Designing a minibinder against ribonuclease P protein component from Mycoplasmatota

Target sequence: MQKKYRLQKNWDFQSIMASKKQVINKWLVLYYKESQSFKIGISIPKKFANAVSRNKIKRQTKAILRTLNLFNLKLRIVLIIRKEYIDAAFEEKVKFLKNIFNKLGGALANK

Starting binder: MSEEERRREFRRKKERLAELFAEILRNLKRLYGDEVDPERFAREFRLMMEYIEELPFSAAEEVLDSALDMAEERLEEVLEELRRMQ

Modelled complex:
């Protein structure tokens, strides 16, 4: 689903990270940059999860993100999964994602 | 792992990331031709690396590991797309 957002000629994660615009909690790091449309990449550390676990975590995370109505945002986002998110129950993952996007909303309002 | 070992590994990872970015750029130019802006691509990479160097070391390690993972994934995506065009 999200592969197309990574292969566009103007989509590169380095430009998002170079923006230095970040919100962080214990479980997630989120980098963002203003854009004309919504794009999000999810990075799951290979250091803390094998391929099977990464696929499961990515599916869970995408399912939760779909419920958050993010496609209205005019942002490009890199979402980095931290170790503490990986072992959390699904319901906790929902809370962690809501938390970091609430922080993002606060950051956008105060800029 | 000792502090010296962590710093040596951090330097190796930075070198590997630069190699990956050069390879990504080379293959993006094959895929998109003149639509790729190599100077902008290189500038964005340098700015990202400057940001990483400004972070406290343990945070820099975490961000560099994520950048490596994403660069490897990006290269795989670009190479797969090139194969589809052949």
């Amino acid at each position: 689903m999200q592969k197309k957002y990574r292969l566009q000629k103007n989509w590169d994660f380095q430009s998002i990270m170079a923006s230095k615009k970040q919100v962080i909690n214990k479980w997630l790091v989120l980098y963002y940059k203003e854009s004309q449309s919504f794009k999000i990449g999810i990075s799951i550390p290979k250091k803390f999860a094998n391929a099977v676990s990464r696929n499961k975590i990515k599916r869970q995370t995408k399912a939760i993100l779909r419920t958050l109505n993010l496609f209205n945002l005019k942002l490009r986002i890199v979402l980095i999964i931290r170790k503490e998110y990986i072992d959390a129950a699904f319901e906790e993952k929902v809370k962690f994602l809501k938390n970091i996007f609430n922080k993002l909303g606060g950051a956008l309002a105060n800029k | 792992m000792s502090e010296e070992e962590r710093r040596r590994e951090f330097r190796r990872k930075k070198e590997r990331l630069a190699e990956l970015f050069a390879e990504i750029l080379r293959n993006l130019k094959r895929l998109y031709g003149d639509e790729v802006d190599p100077e902008r691509f290189a500038r964005e990479f340098r700015l990202m690396m400057e940001y990483i160097e400004e972070l406290p070391f343990s945070a820099a390690e975490e961000v560099l590991d994520s950048a490596l993972d994403m660069a490897e994934e990006r290269l795989e995506e670009v190479l797969e797309e090139l194969r589809r065009m052949q």

All structures and binding effects here are computer predictions, not measurements.

1. Changing the starting binder from R to D at position 74, in helix 3, has a strongly negative predicted effect. Arginine forms a salt bridge with target D12, whereas aspartate lies against target N10 and F13 in a shifted pose. Reversing the charge near an acid is the likely cost. The start remains the incumbent, the best design so far, on which each change is made.

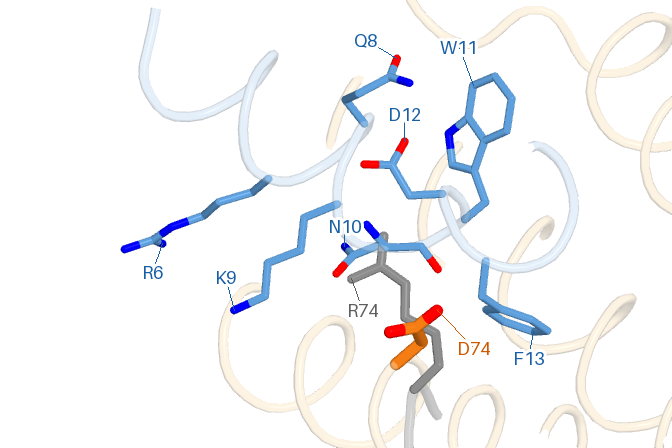
R to D at position 74, with the old side chain gray, the new one orange, and target residues including N10, D12 and F13 blue. Dashes in these pictures mark polar contacts in a single prediction; the text counts only contacts that most of the models share.

2. F to M at position 21, in helix 1, is predicted to be helpful and is carried forward. Both side chains touch target F13 and Q14. Flexible methionine may let the helices settle more closely, since binder S66 and D69 gain hydrogen bonds to target S43, although some other bonds are lost.

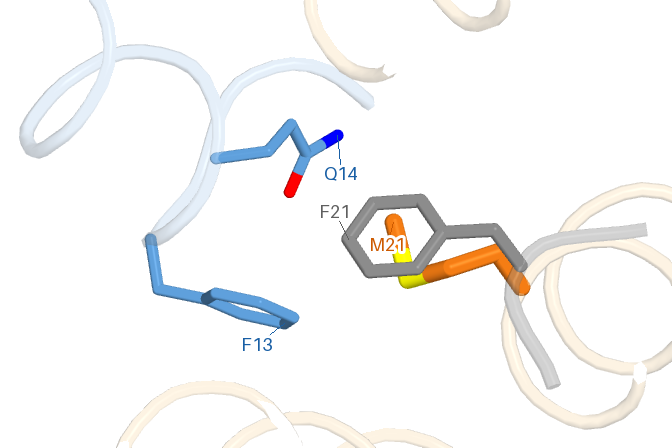
F to M at position 21, beside target F13 and Q14.

3. E to I at position 44, in helix 2, is predicted to be harmless but no improvement, so glutamate stays. In this incumbent it simply rests against target S15. Isoleucine keeps that contact and adds target Q14, apparently an even trade.

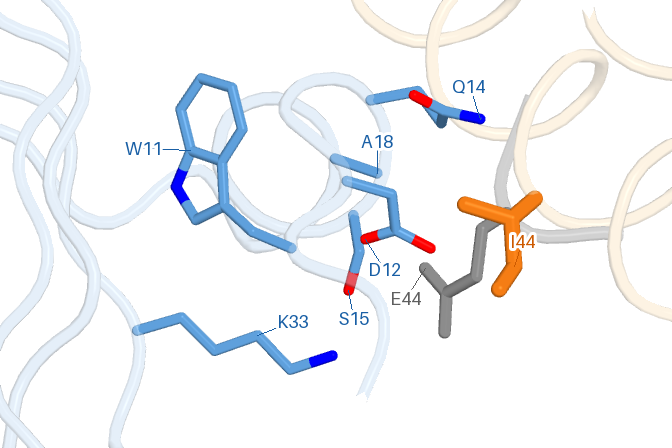
E to I at position 44, near target Q14, S15 and A18.

4. The score is essentially unmoved by R to M at position 40, in helix 2, and the incumbent stands. Arginine sits near the similarly charged target K33, while methionine finds no lasting partner. Any repulsion relieved here seems to matter little.

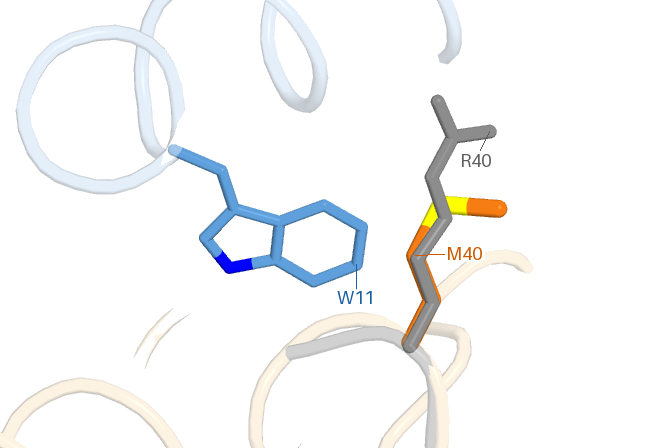
R to M at position 40, with target W11.

5. M to Y at position 21 is far inferior by the score. Tyrosine hydrogen-bonds to target Q14 but gives up methionine's contact with target F13, and binder D69 loses its bonds to target S43 and I44. With both aromatic residues trailing methionine, this site appears to prefer a flexible, nonpolar chain.

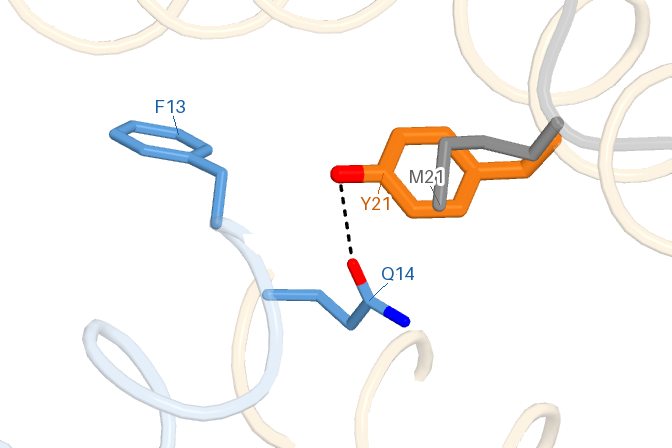
M to Y at position 21, beside target F13 and Q14.

6. A to L at position 71, in helix 3, is predicted to be very harmful. Alanine fits against target F13, but leucine keeps no stable contact, and binder M21 also separates from that ring. The space probably admits only a small side chain.

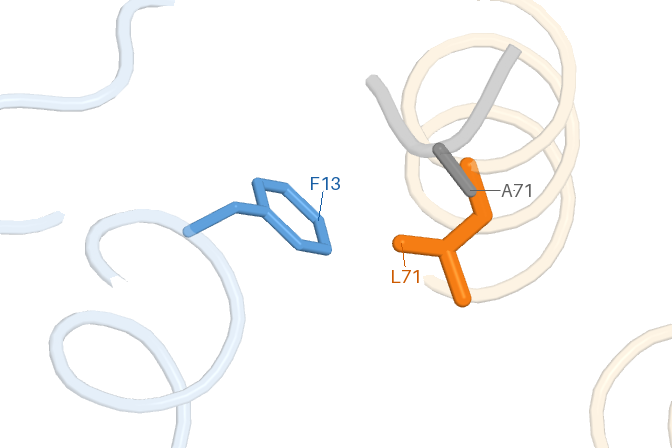
A to L at position 71, with target F13.

7. For E to D at position 54, in helix 2, the predicted effect is negative. Glutamate forms a salt bridge with target K20. Aspartate has the same charge but is one methylene shorter, and it seems unable to reach the lysine.

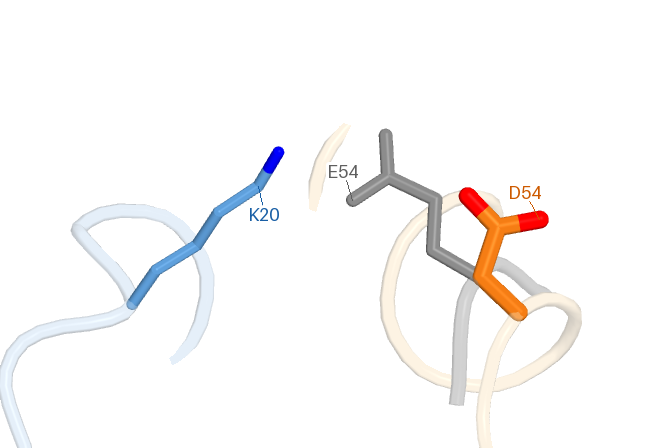
E to D at position 54, with target K20.

8. The design with E to W at position 62, in helix 3, scores far below the incumbent. Tryptophan covers V29 and I80 on the target's strands, but the salt bridge to target R82 disappears. The added nonpolar contact apparently cannot repay the lost charge pair, and the ring's bulk may contribute to the damage.

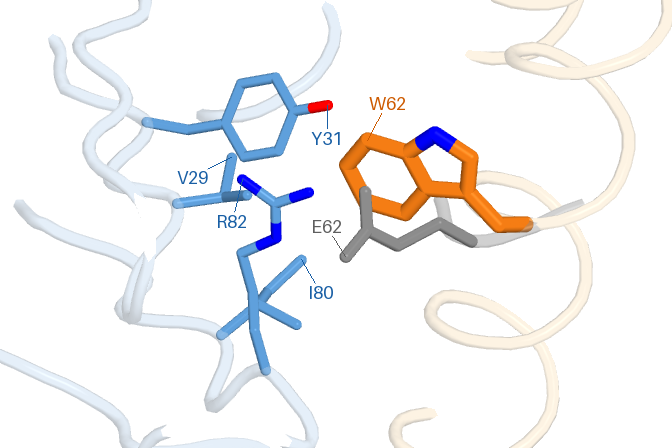
E to W at position 62, among target V29, Y31, I80 and R82.

9. A to I at position 59, in helix 3, has a positive predicted effect and joins M21 in the incumbent. Alanine has no consistent partner, while isoleucine reaches target I24, a natural hydrophobic match. The pose also moves, bringing binder Y32 to target L7 and binder E44 to target A18, so the benefit may extend beyond one contact.

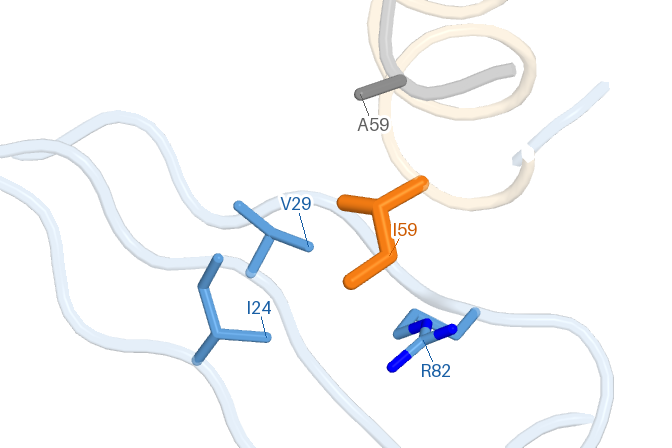
A to I at position 59, near target I24, V29 and R82.

10. D to Y at position 65, in helix 3, is predicted to be neutral and is not kept. A salt bridge with target K47 gives way to ring contacts with target K47 and F48. Here new packing seems to compensate for a lost charge pair.

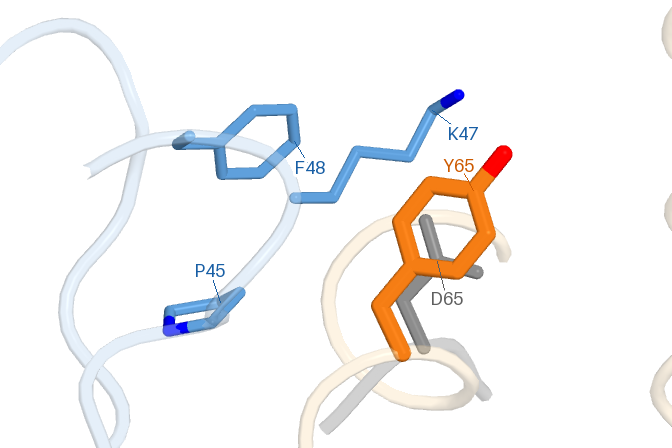
D to Y at position 65, with target P45, K47 and F48.

11. E to Q at position 35, in the loop after helix 1, leaves the score about level and the incumbent in place. Glutamate only grazes target K4 and L7, and glutamine has no regular contact. The charge appears to contribute little in this pose.

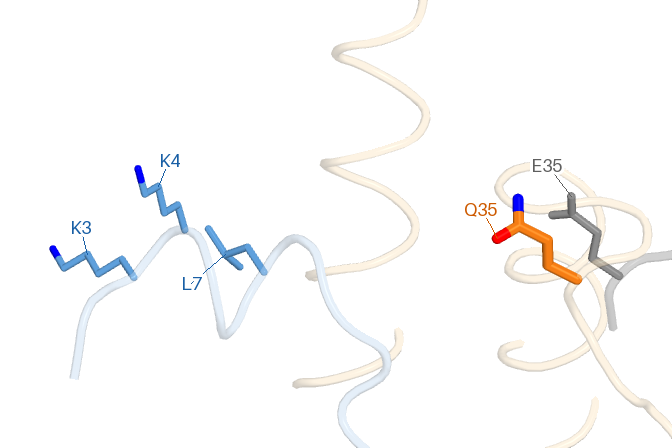
E to Q at position 35, near target K3, K4 and L7.

12. With L to F at position 28, in helix 1, the predicted effect is negligible, and leucine stays. Leucine just brushes target L7, whereas phenylalanine meets target L7, N10 and W11. The contacts do not explain why this broader footprint earns nothing.

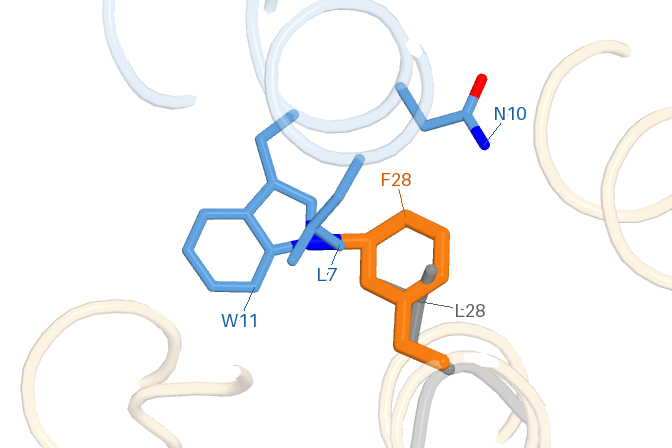
L to F at position 28, with target L7, N10 and W11.

13. M to L at position 48, in helix 2, is predicted to be harmful. Methionine spans target F13, Q14 and M17, and leucine retains only the latter two. Both are hydrophobic, so the difference probably lies in shape, with the longer, unbranched chain reaching the aromatic ring.

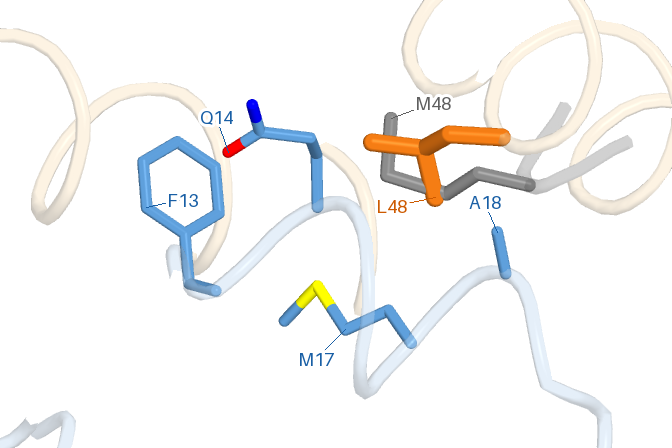
M to L at position 48, among target F13, Q14, M17 and A18.

14. E to I at position 44, repeated on the present incumbent, is inferior by the score. Glutamate now hydrogen-bonds to target Q14 and S15, which it did not when design 3 was made. Isoleucine touches both, plus target W11, but its side chain cannot form such bonds. That likely explains why the same change fares differently in a new pose.

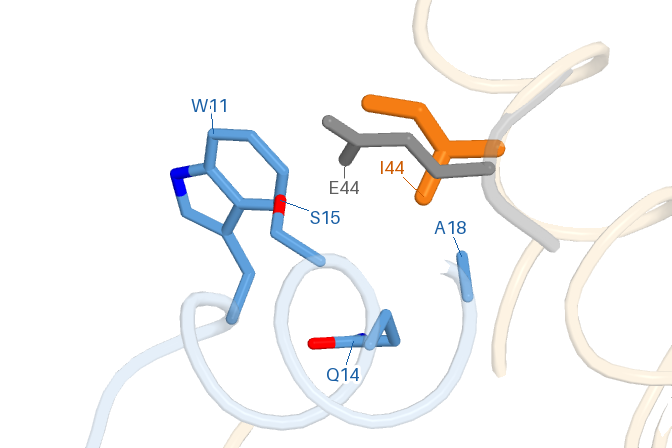
E to I at position 44, with target W11, Q14, S15 and A18.

15. I to R at position 59 roughly ties with the incumbent, so isoleucine is retained. In an altered pose, arginine exchanges the contact with target I24 for hydrogen bonds to target Q22 and Y31, while approaching the positive target R82. These effects may cancel, suggesting that either chemistry can serve if it reaches the strands.

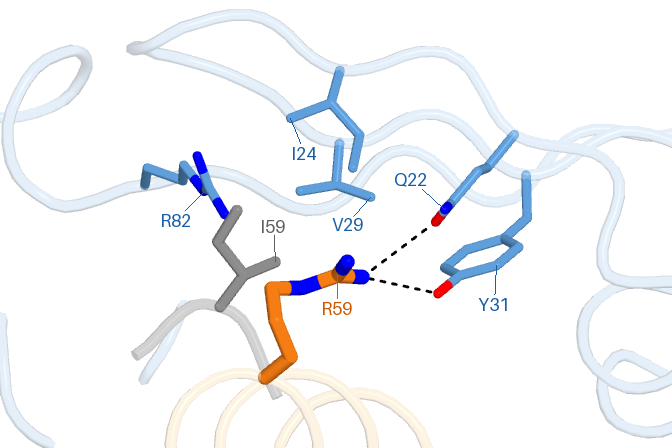
I to R at position 59, among target Q22, I24, Y31 and R82.

16. The predicted effect of A to M at position 67, in helix 3, is negative. Alanine lies at the edge of target F13. Methionine reaches target M17, but binder I52 loses that same partner and binder V63 parts from target I80. The larger chain may crowd out its neighbors.

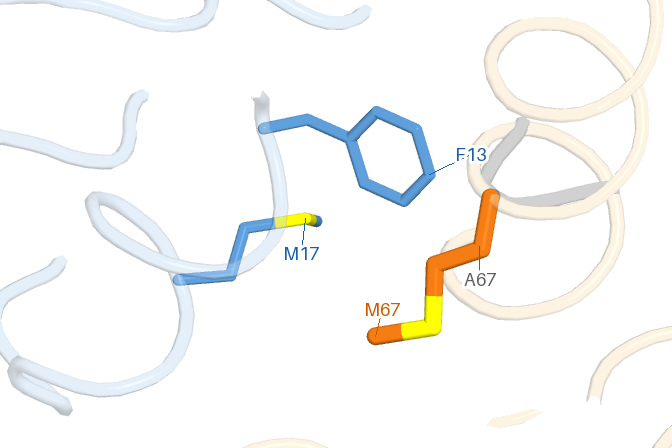
A to M at position 67, beside target F13 and M17.

17. L to F at position 47, in helix 2, is predicted to be harmless, with no gain to carry forward. Either residue leans on target A18, and the larger ring finds no additional partner.

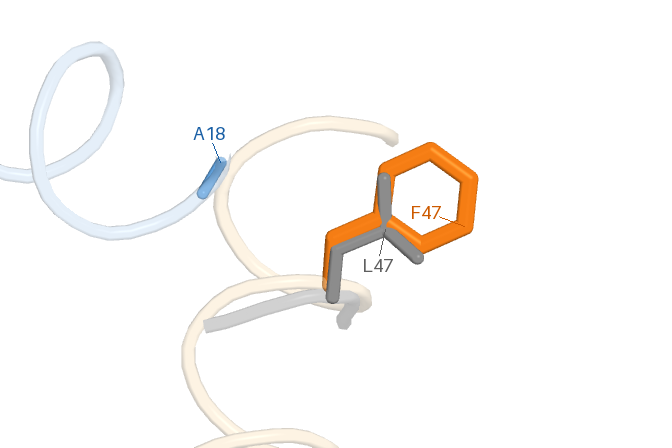
L to F at position 47, with target A18.

18. Y to G at position 51, in helix 2, is superior by the score and is kept. Tyrosine lies against target A18 and K20, while glycine only skims the lysine. Meanwhile binder E50 gains a salt bridge to target K20, and the backbone of binder F41 hydrogen-bonds to target Q14. Glycine usually destabilizes helices, but removing the ring may make room for these interactions.

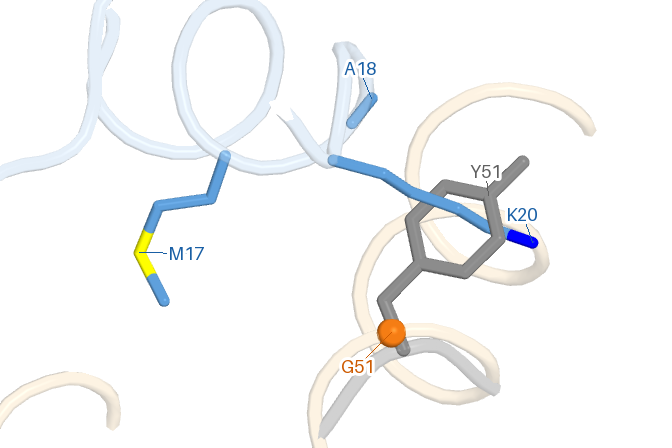
Y to G at position 51, near target M17, A18 and K20.

The best design combines F to M at position 21, A to I at position 59 and Y to G at position 51. It is far superior to the start by the score, and its interface is predicted with confidence.

Final binder: MSEEERRREFRRKKERLAELMAEILRNLKRLYGDEVDPERFAREFRLMMEGIEELPFSIAEEVLDSALDMAEERLEEVLEELRRMQ

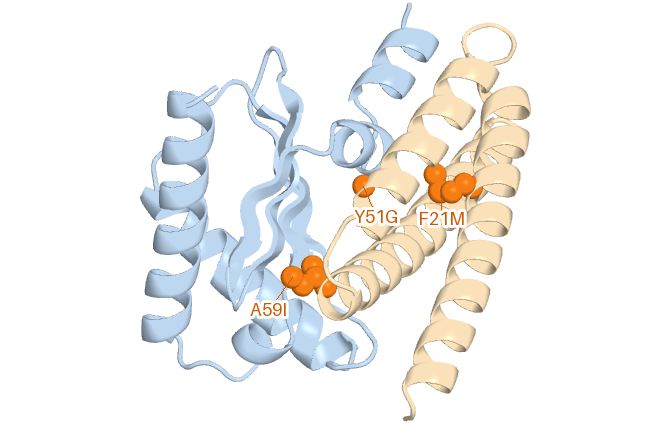
The final complex, with the target pale blue, the binder pale orange and the side chains that differ from the start as orange spheres.

The predictions favor a closely fitted nonpolar center around target F13, Q14 and M17. On the binder, this means flexible methionines at 21 and 48 and small alanines at 67 and 71. Binder M70 also contacts this center, though it was never varied. Position 59 benefits from a side chain that reaches the target's strands, with isoleucine and arginine about equal, and position 51 does better with glycine than tyrosine.

Around that center, the predictions favor binder glutamates at 54 and 62 for target K20 and R82, and at 44 for hydrogen bonding to target S15. Arginine is much preferred to aspartate at 74, although in the final model it touches target N10 instead of pairing with D12. Binder positions 28, 35, 40, 47 and 65 tolerate the alternatives tried. The changes to avoid are aromatic rings at 21, extra bulk at 67 or 71, shorter chains at 48 or 54, charge reversal at 74, and hydrophobic replacements for the glutamates at 62 and, once it is hydrogen-bonded, 44.